# Fitting a helical minibinder to tyrosines and serines

How does a small helical protein grip a surface made largely of loops, where tyrosines sit among serines and charged groups? Aromatic rings offer broad faces for packing, but any polar atom buried beside them needs a partner to replace the water it loses. That is the problem posed by this site on an NlpC/P60 domain-containing protein from Bacillaceae.

The target sequence: MKKGFILLSVIFLFLVGQPLSKTSAATMDGNDIVNEAKQHIGVDYVYGGTTPNGFDCSGFTRYVYKEAAGISLPRSSSDQYDVGKSVSKDDLEPGDLVFFSNTYKSGISHAGIYVGNNKFISASSSKGIKIDSLSGGYWGPKYAGAKRIIK

The starting binder, 94 residues long: SERRREERREFLRRMLRHAEQFLVDNADENPDLFQFVNMFRRDPDLRDNPELARVRELVEEFHRLSKVAPERYDKEAIRRVLEELIEELRRVLQ

Co-folded model of the target and the binder:
Amino acid sequence: MKKGFILLSVIFLFLVGQPLSKTSAATMDGNDIVNEAKQHIGVDYVYGGTTPNGFDCSGFTRYVYKEAAGISLPRSSSDQYDVGKSVSKDDLEPGDLVFFSNTYKSGISHAGIYVGNNKFISASSSKGIKIDSLSGGYWGPKYAGAKRIIK
Amino acid sequence: SERRREERREFLRRMLRHAEQFLVDNADENPDLFQFVNMFRRDPDLRDNPELARVRELVEEFHRLSKVAPERYDKEAIRRVLEELIEELRRVLQ
């Protein structure tokens, strides 16, 4: 008879409520960083900004790493350039920090997050949080290096 | 203080140079002028300075005109605002 039907309800797999995702949430990887970063596309650039109400370049990278990975990056892009392990451009992985020099000022002056496919996400002073190419006419010549924070 | 005044003047000189470059390069893809605009708008010693009131007005108008994608810029309005900004910055820096 249908005595197993109640089992179907049980199978309702509230087991689904089992948080296997908790295990993956405790395991950091670059895709978690990228997914958090992309949540903020379109947020305005605000000089000195460190929250989703408005970001500057290093405020954005700092916020994303704190939210997605619990990692507190330094406040300035030049200080962020000093943490983690150096990564060659050919070895970039999603989530790596990328840095640019000699933009509005000399030295390290911009930071973003590599998202794959030769692209990075950053708080652009002109348009806020957006994705740009590492090979673009403005950004390409200014590329200064990359740092891997997670791994 | 004299140091703060000198720092403010250096900021304005760099803003002037980037405004001039923006007009020359047709540099709607170059974010550098925007950085100085963003800094000006957040710094009370600049944005609220009575001696810079005309500069502030022009900075705010440039900001407003640049809220659209670059390919939709009103280029003549932006040119006029930046030419007035350049003139006013030269006056203040004299």

All structures and binding effects here are computed predictions, not measurements. Each trial makes one or more replacements in the parent sequence, the best design so far, and is judged against it.

## Helix 2 and the loop after helix 4

What happens with Phe34→His/Asn38→His in the binder's helix 2? The variant is predicted to bind far worse. In the parent sequence, Phe34 lies against target Ser125 and Ser126, while Asn38 touches target Tyr45 and hydrogen-bonds to the Ser125 backbone. The variant cannot be placed reliably on the target, and this trial cannot apportion the blame.

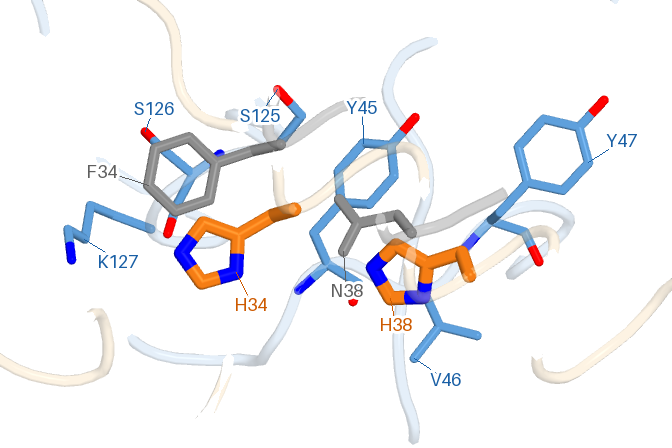
Phe34→His/Asn38→His overlaid on the parent's pose near target Tyr45, Ser125 and Ser126, with old side chains gray, new ones orange and target residues blue. Throughout, dashed lines are the polar contacts of just the one model drawn; the text follows the consensus of the predictions, so the two can differ.

How does the binder fare with Asp32→Asn/Val68→Ile? This pair is predicted to be strongly deleterious. Asp32, in helix 2, hydrogen-bonds to target Tyr138 and the backbone of target Tyr104, and loop residue Val68 bonds to target Lys127 through its backbone. A neutral amide may accept hydrogen bonds less well than aspartate, but no dependable arrangement emerges, and isoleucine could also be responsible.

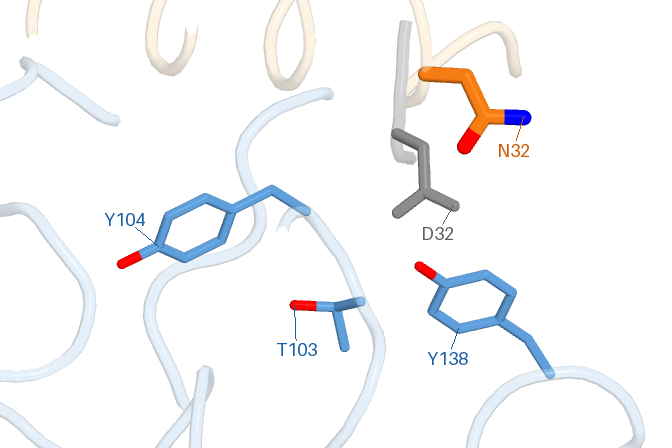
Asp32→Asn beside target Thr103, Tyr104 and Tyr138.

What about Asn38→Val alone? Predicted binding is far worse, and the binder's placement is again uncertain. Valine's side chain cannot reproduce asparagine's hydrogen bond to the target's Ser125 backbone, and its branched shape is awkward in a helix. Either could contribute.

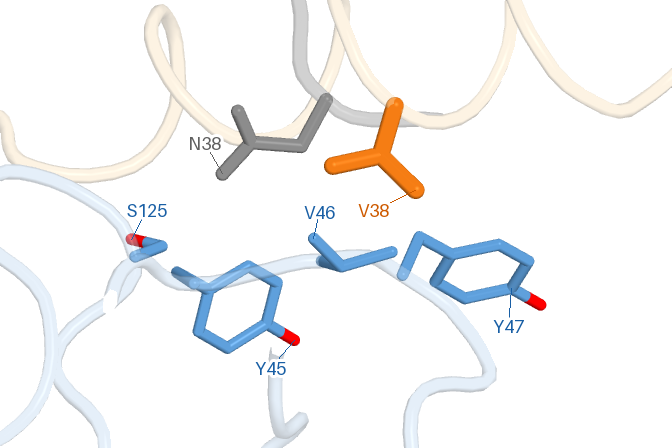
Asn38→Val overlaid on the parent's pose near target Tyr45, Tyr47 and Ser125.

## Around the target's Tyr104

Does Arg14→Met/His18→Phe in helix 1 make a difference? The design is predicted to bind better and becomes the parent sequence. Met14 gives up arginine's hydrogen bond to the target's Tyr104 backbone and only grazes that residue. Phe18, however, rests against Tyr104, whereas histidine had no lasting target contact. The new aromatic packing plausibly outweighs the losses, which include contacts of binder Asn30 and Arg42 with target Tyr138 and Tyr47, respectively. The pair alone cannot show which replacement matters more.

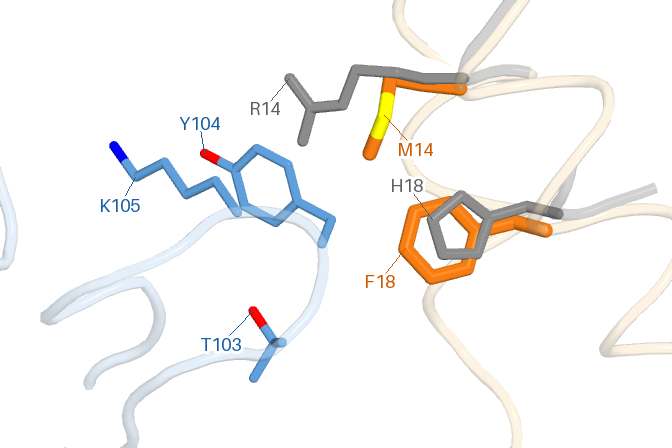
Arg14→Met/His18→Phe beside target Thr103, Tyr104 and Lys105.

Where does Phe36→Ile/Val68→Leu lead? The combination is predicted to be deleterious. In helix 2, Ile36 still meets target Tyr104, and binder Met39 and Arg42 gain contacts with target Tyr104 and Tyr47. But Leu68 loses the backbone bond to target Lys127, and binder Ser66, Pro70 and Tyr73 also let go of that lysine. Losing this cluster is a likely cost, whichever replacement triggers it.

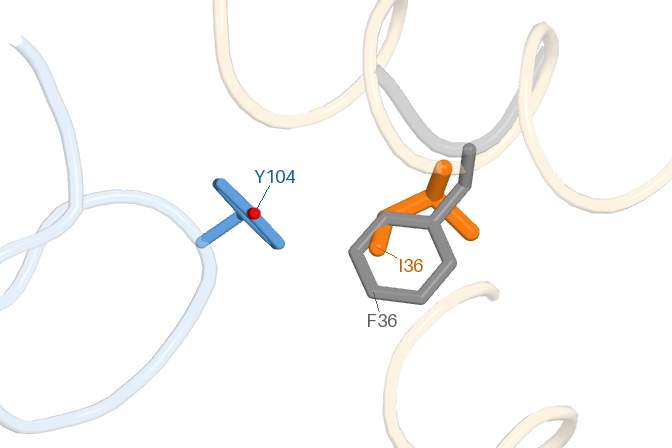
Phe36→Ile beside target Tyr104.

## Along the target's Ser125

What does Phe34→Leu do? The variant is predicted to bind far worse. Phenylalanine covers target Ser125 and Ser126, whereas leucine yields no trustworthy bound structure. Both are hydrophobic, so the size and flat face of the ring probably matter.

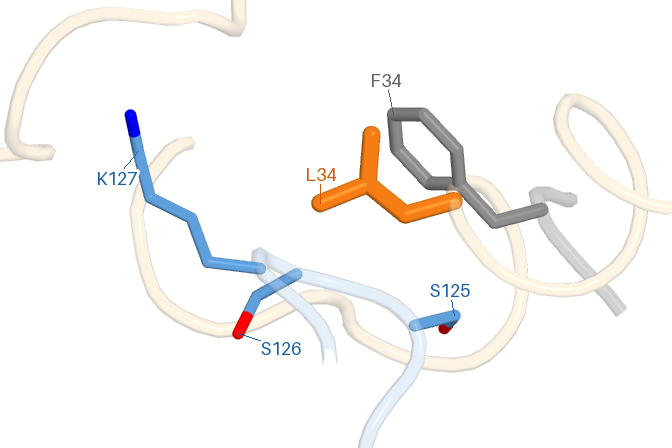
Phe34→Leu beside target Ser125, Ser126 and Lys127.

And Asn38→His by itself? This replacement is predicted to be beneficial and is carried forward. Histidine keeps the contact with target Tyr45 and the hydrogen bond to the target's Ser125 backbone, and now also leans on that serine. A polar ring seems to suit a spot that offers both packing and hydrogen bonding. Elsewhere, binder Met39 and Arg42 pick up target Tyr104 and Tyr47, while binder Asp32 leaves target Thr103. Suspicion for the first trial's result now falls on Phe34→His, although the parent sequence has since changed.

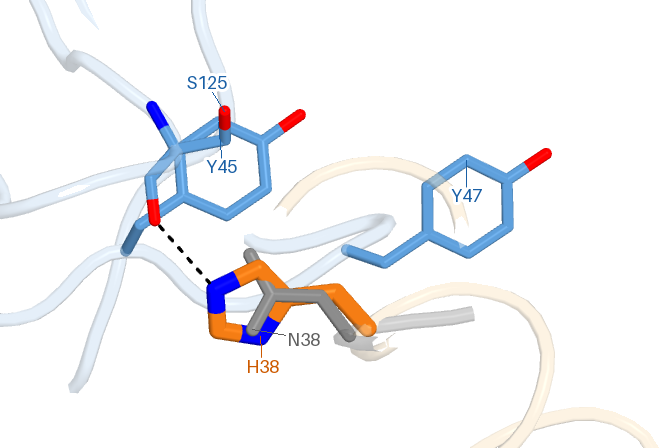
Asn38→His beside target Tyr45, Tyr47 and Ser125.

## The flanks at target Lys127 and Tyr138

How does Phe36→Ile/Ser66→Met compare? It is predicted to bind worse. Ile36 retains contact with target Tyr104, Met66 in helix 4 keeps the backbone hydrogen bond to target Lys127, and binder Gln35 adds packing against target Tyr45. These contacts do not explain the decline.

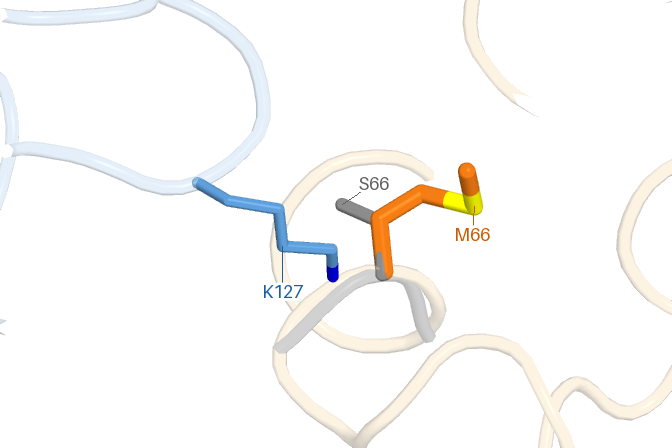
Ser66→Met beside target Lys127.

What follows from Glu29→Gln, in the loop before helix 2? The replacement is predicted to be deleterious. Glutamate sits against target Tyr138, which glutamine scarcely reaches. Since the side chains are similar in size, charge may help position this loop.

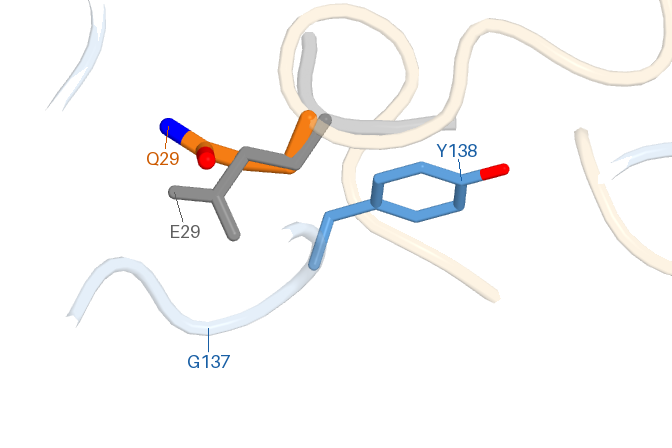
Glu29→Gln beside target Gly137 and Tyr138.

Does the added methyl group of Ser66→Thr matter? The design is predicted to bind worse. The backbone hydrogen bond to target Lys127 survives, leaving no obvious cause at the interface. As methionine also appeared in a poorer design, a small side chain may fit best here.

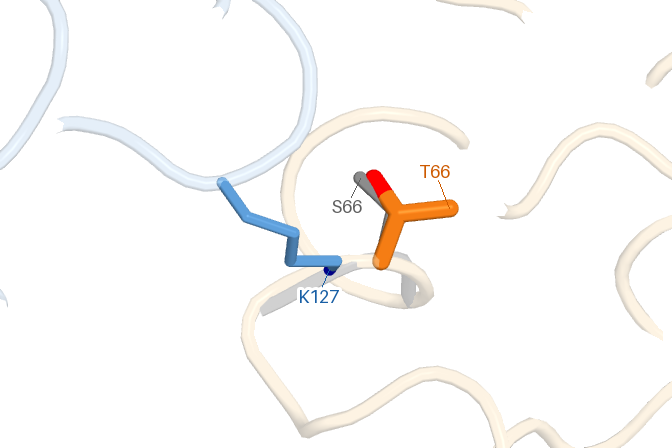
Ser66→Thr beside target Lys127.

What if two charges are reversed with Glu29→Arg/Arg42→Glu? The effect is predicted to be strongly deleterious. Arg29 loses target Tyr138 and finds no stable partner, while Glu42 in helix 2 still touches target Tyr47. Binder Phe18 also separates from target Tyr104. Losing packing at two tyrosines could explain the drop, though neither reversal is tested alone.

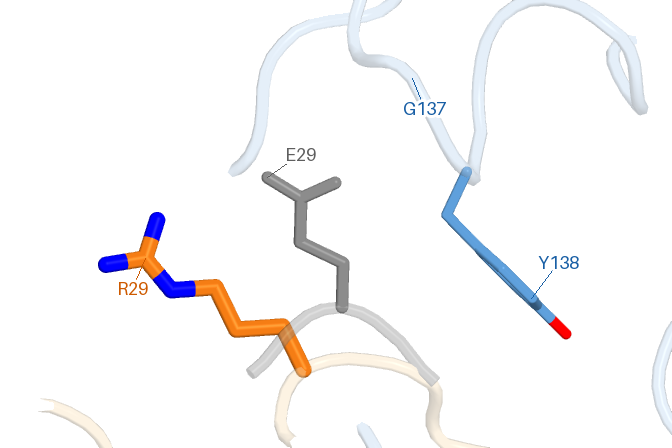
Glu29→Arg beside target Gly137 and Tyr138.

## The contact from helix 1

What happens when Phe18→His restores the original residue? The variant is predicted to bind worse. Histidine only brushes target Thr103 and Tyr104, where phenylalanine lay against the tyrosine. With binder Met14 unchanged, this isolates a contribution from Phe18.

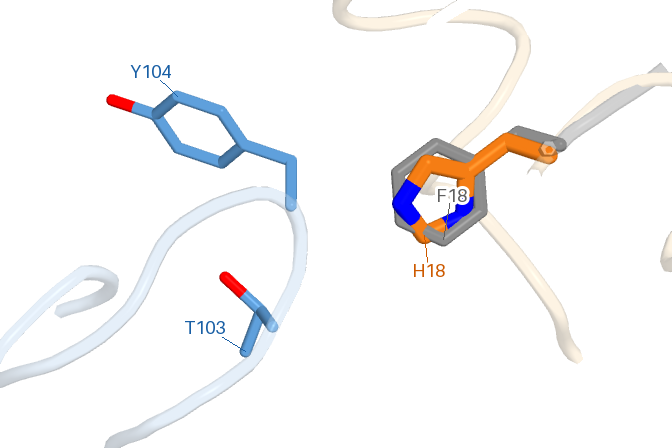
Phe18→His beside target Thr103 and Tyr104.

And if Phe18→Gly removes the side chain altogether? Predicted binding is far worse. Glycine makes no persistent target contact, so the packing against target Tyr104 disappears. Its flexibility may also loosen helix 1, which would fit a larger penalty than histidine's.

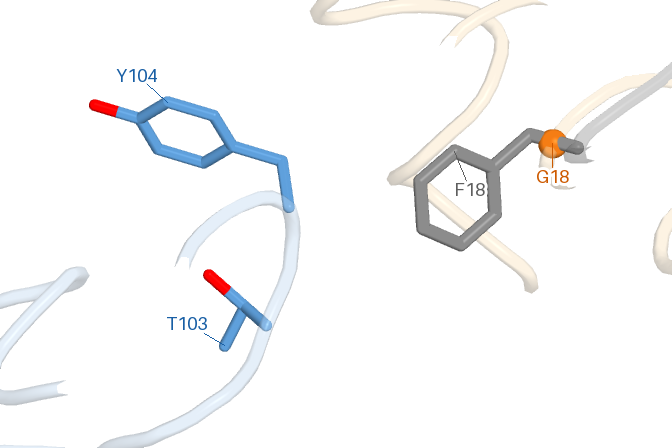
Phe18→Gly beside target Thr103 and Tyr104.

## Either end of helix 2

What comes of shortening a charged side chain with Arg42→Ala? The design is predicted to bind better and becomes the parent sequence. Alanine still touches target Tyr47, and binder Tyr73 gains packing against target Lys127. A methyl group apparently suffices here, perhaps avoiding the cost of restraining and partly dehydrating an arginine.

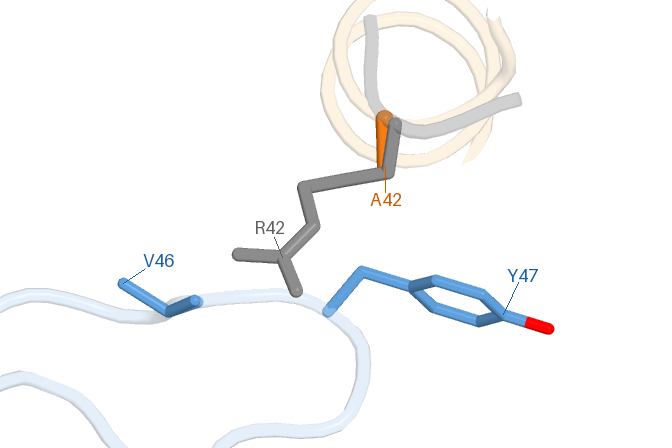
Arg42→Ala beside target Val46 and Tyr47.

How does Glu29→Gln behave in this new background? Again, it is predicted to be deleterious. In this parent sequence, Glu29 hydrogen-bonds to target Ser124 and Ser126, forms a salt bridge with target Lys130, and nestles against target Tyr138 and Trp139. Glutamine retains only a glancing contact with Tyr138. Binder Asn30 gains packing on that tyrosine, while binder Tyr73 loses its packing on target Lys127. The carboxylate's network seems worth more than any repulsion from nearby target Asp132.

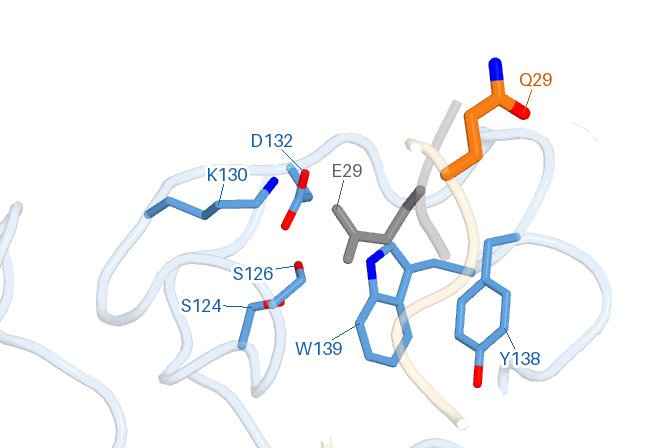
Glu29→Gln among target Ser124, Ser126, Lys130, Asp132, Tyr138 and Trp139.

## The whole interface

The best design carries Arg14→Met/His18→Phe/Asn38→His/Arg42→Ala. It is predicted to bind far better than the starting binder, with a confidently modelled interface.

Its sequence: SERRREERREFLRMMLRFAEQFLVDNADENPDLFQFVHMFRADPDLRDNPELARVRELVEEFHRLSKVAPERYDKEAIRRVLEELIEELRRVLQ

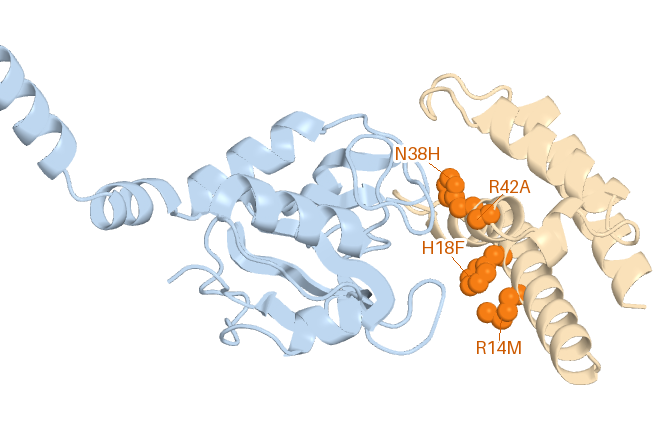
The final complex, with the target pale blue, the binder pale orange and side chains that differ from the start as orange spheres.

The predictions favor a binder centered on helix 2, with Phe34 covering target Ser125 and Ser126, and a polar ring at binder position 38 that both packs and hydrogen-bonds. Binder Phe18, Phe36 and Met39 supply hydrophobic surface for target Tyr104, while a small alanine at binder position 42 serves target Tyr47. Around this core, the favored design keeps a negative charge at position 29, hydrogen bonds from Asp32 and Gln35, and the hold of its Ser66, Val68, Pro70 and Tyr73 on target Lys127.

The predictions argue against giving up the binder's phenyl rings at 18 and 34, placing valine at 38, neutralizing Glu29 or enlarging Ser66. Replacements at binder positions 32, 36 and 68 also look unpromising, though they are tested only in pairs.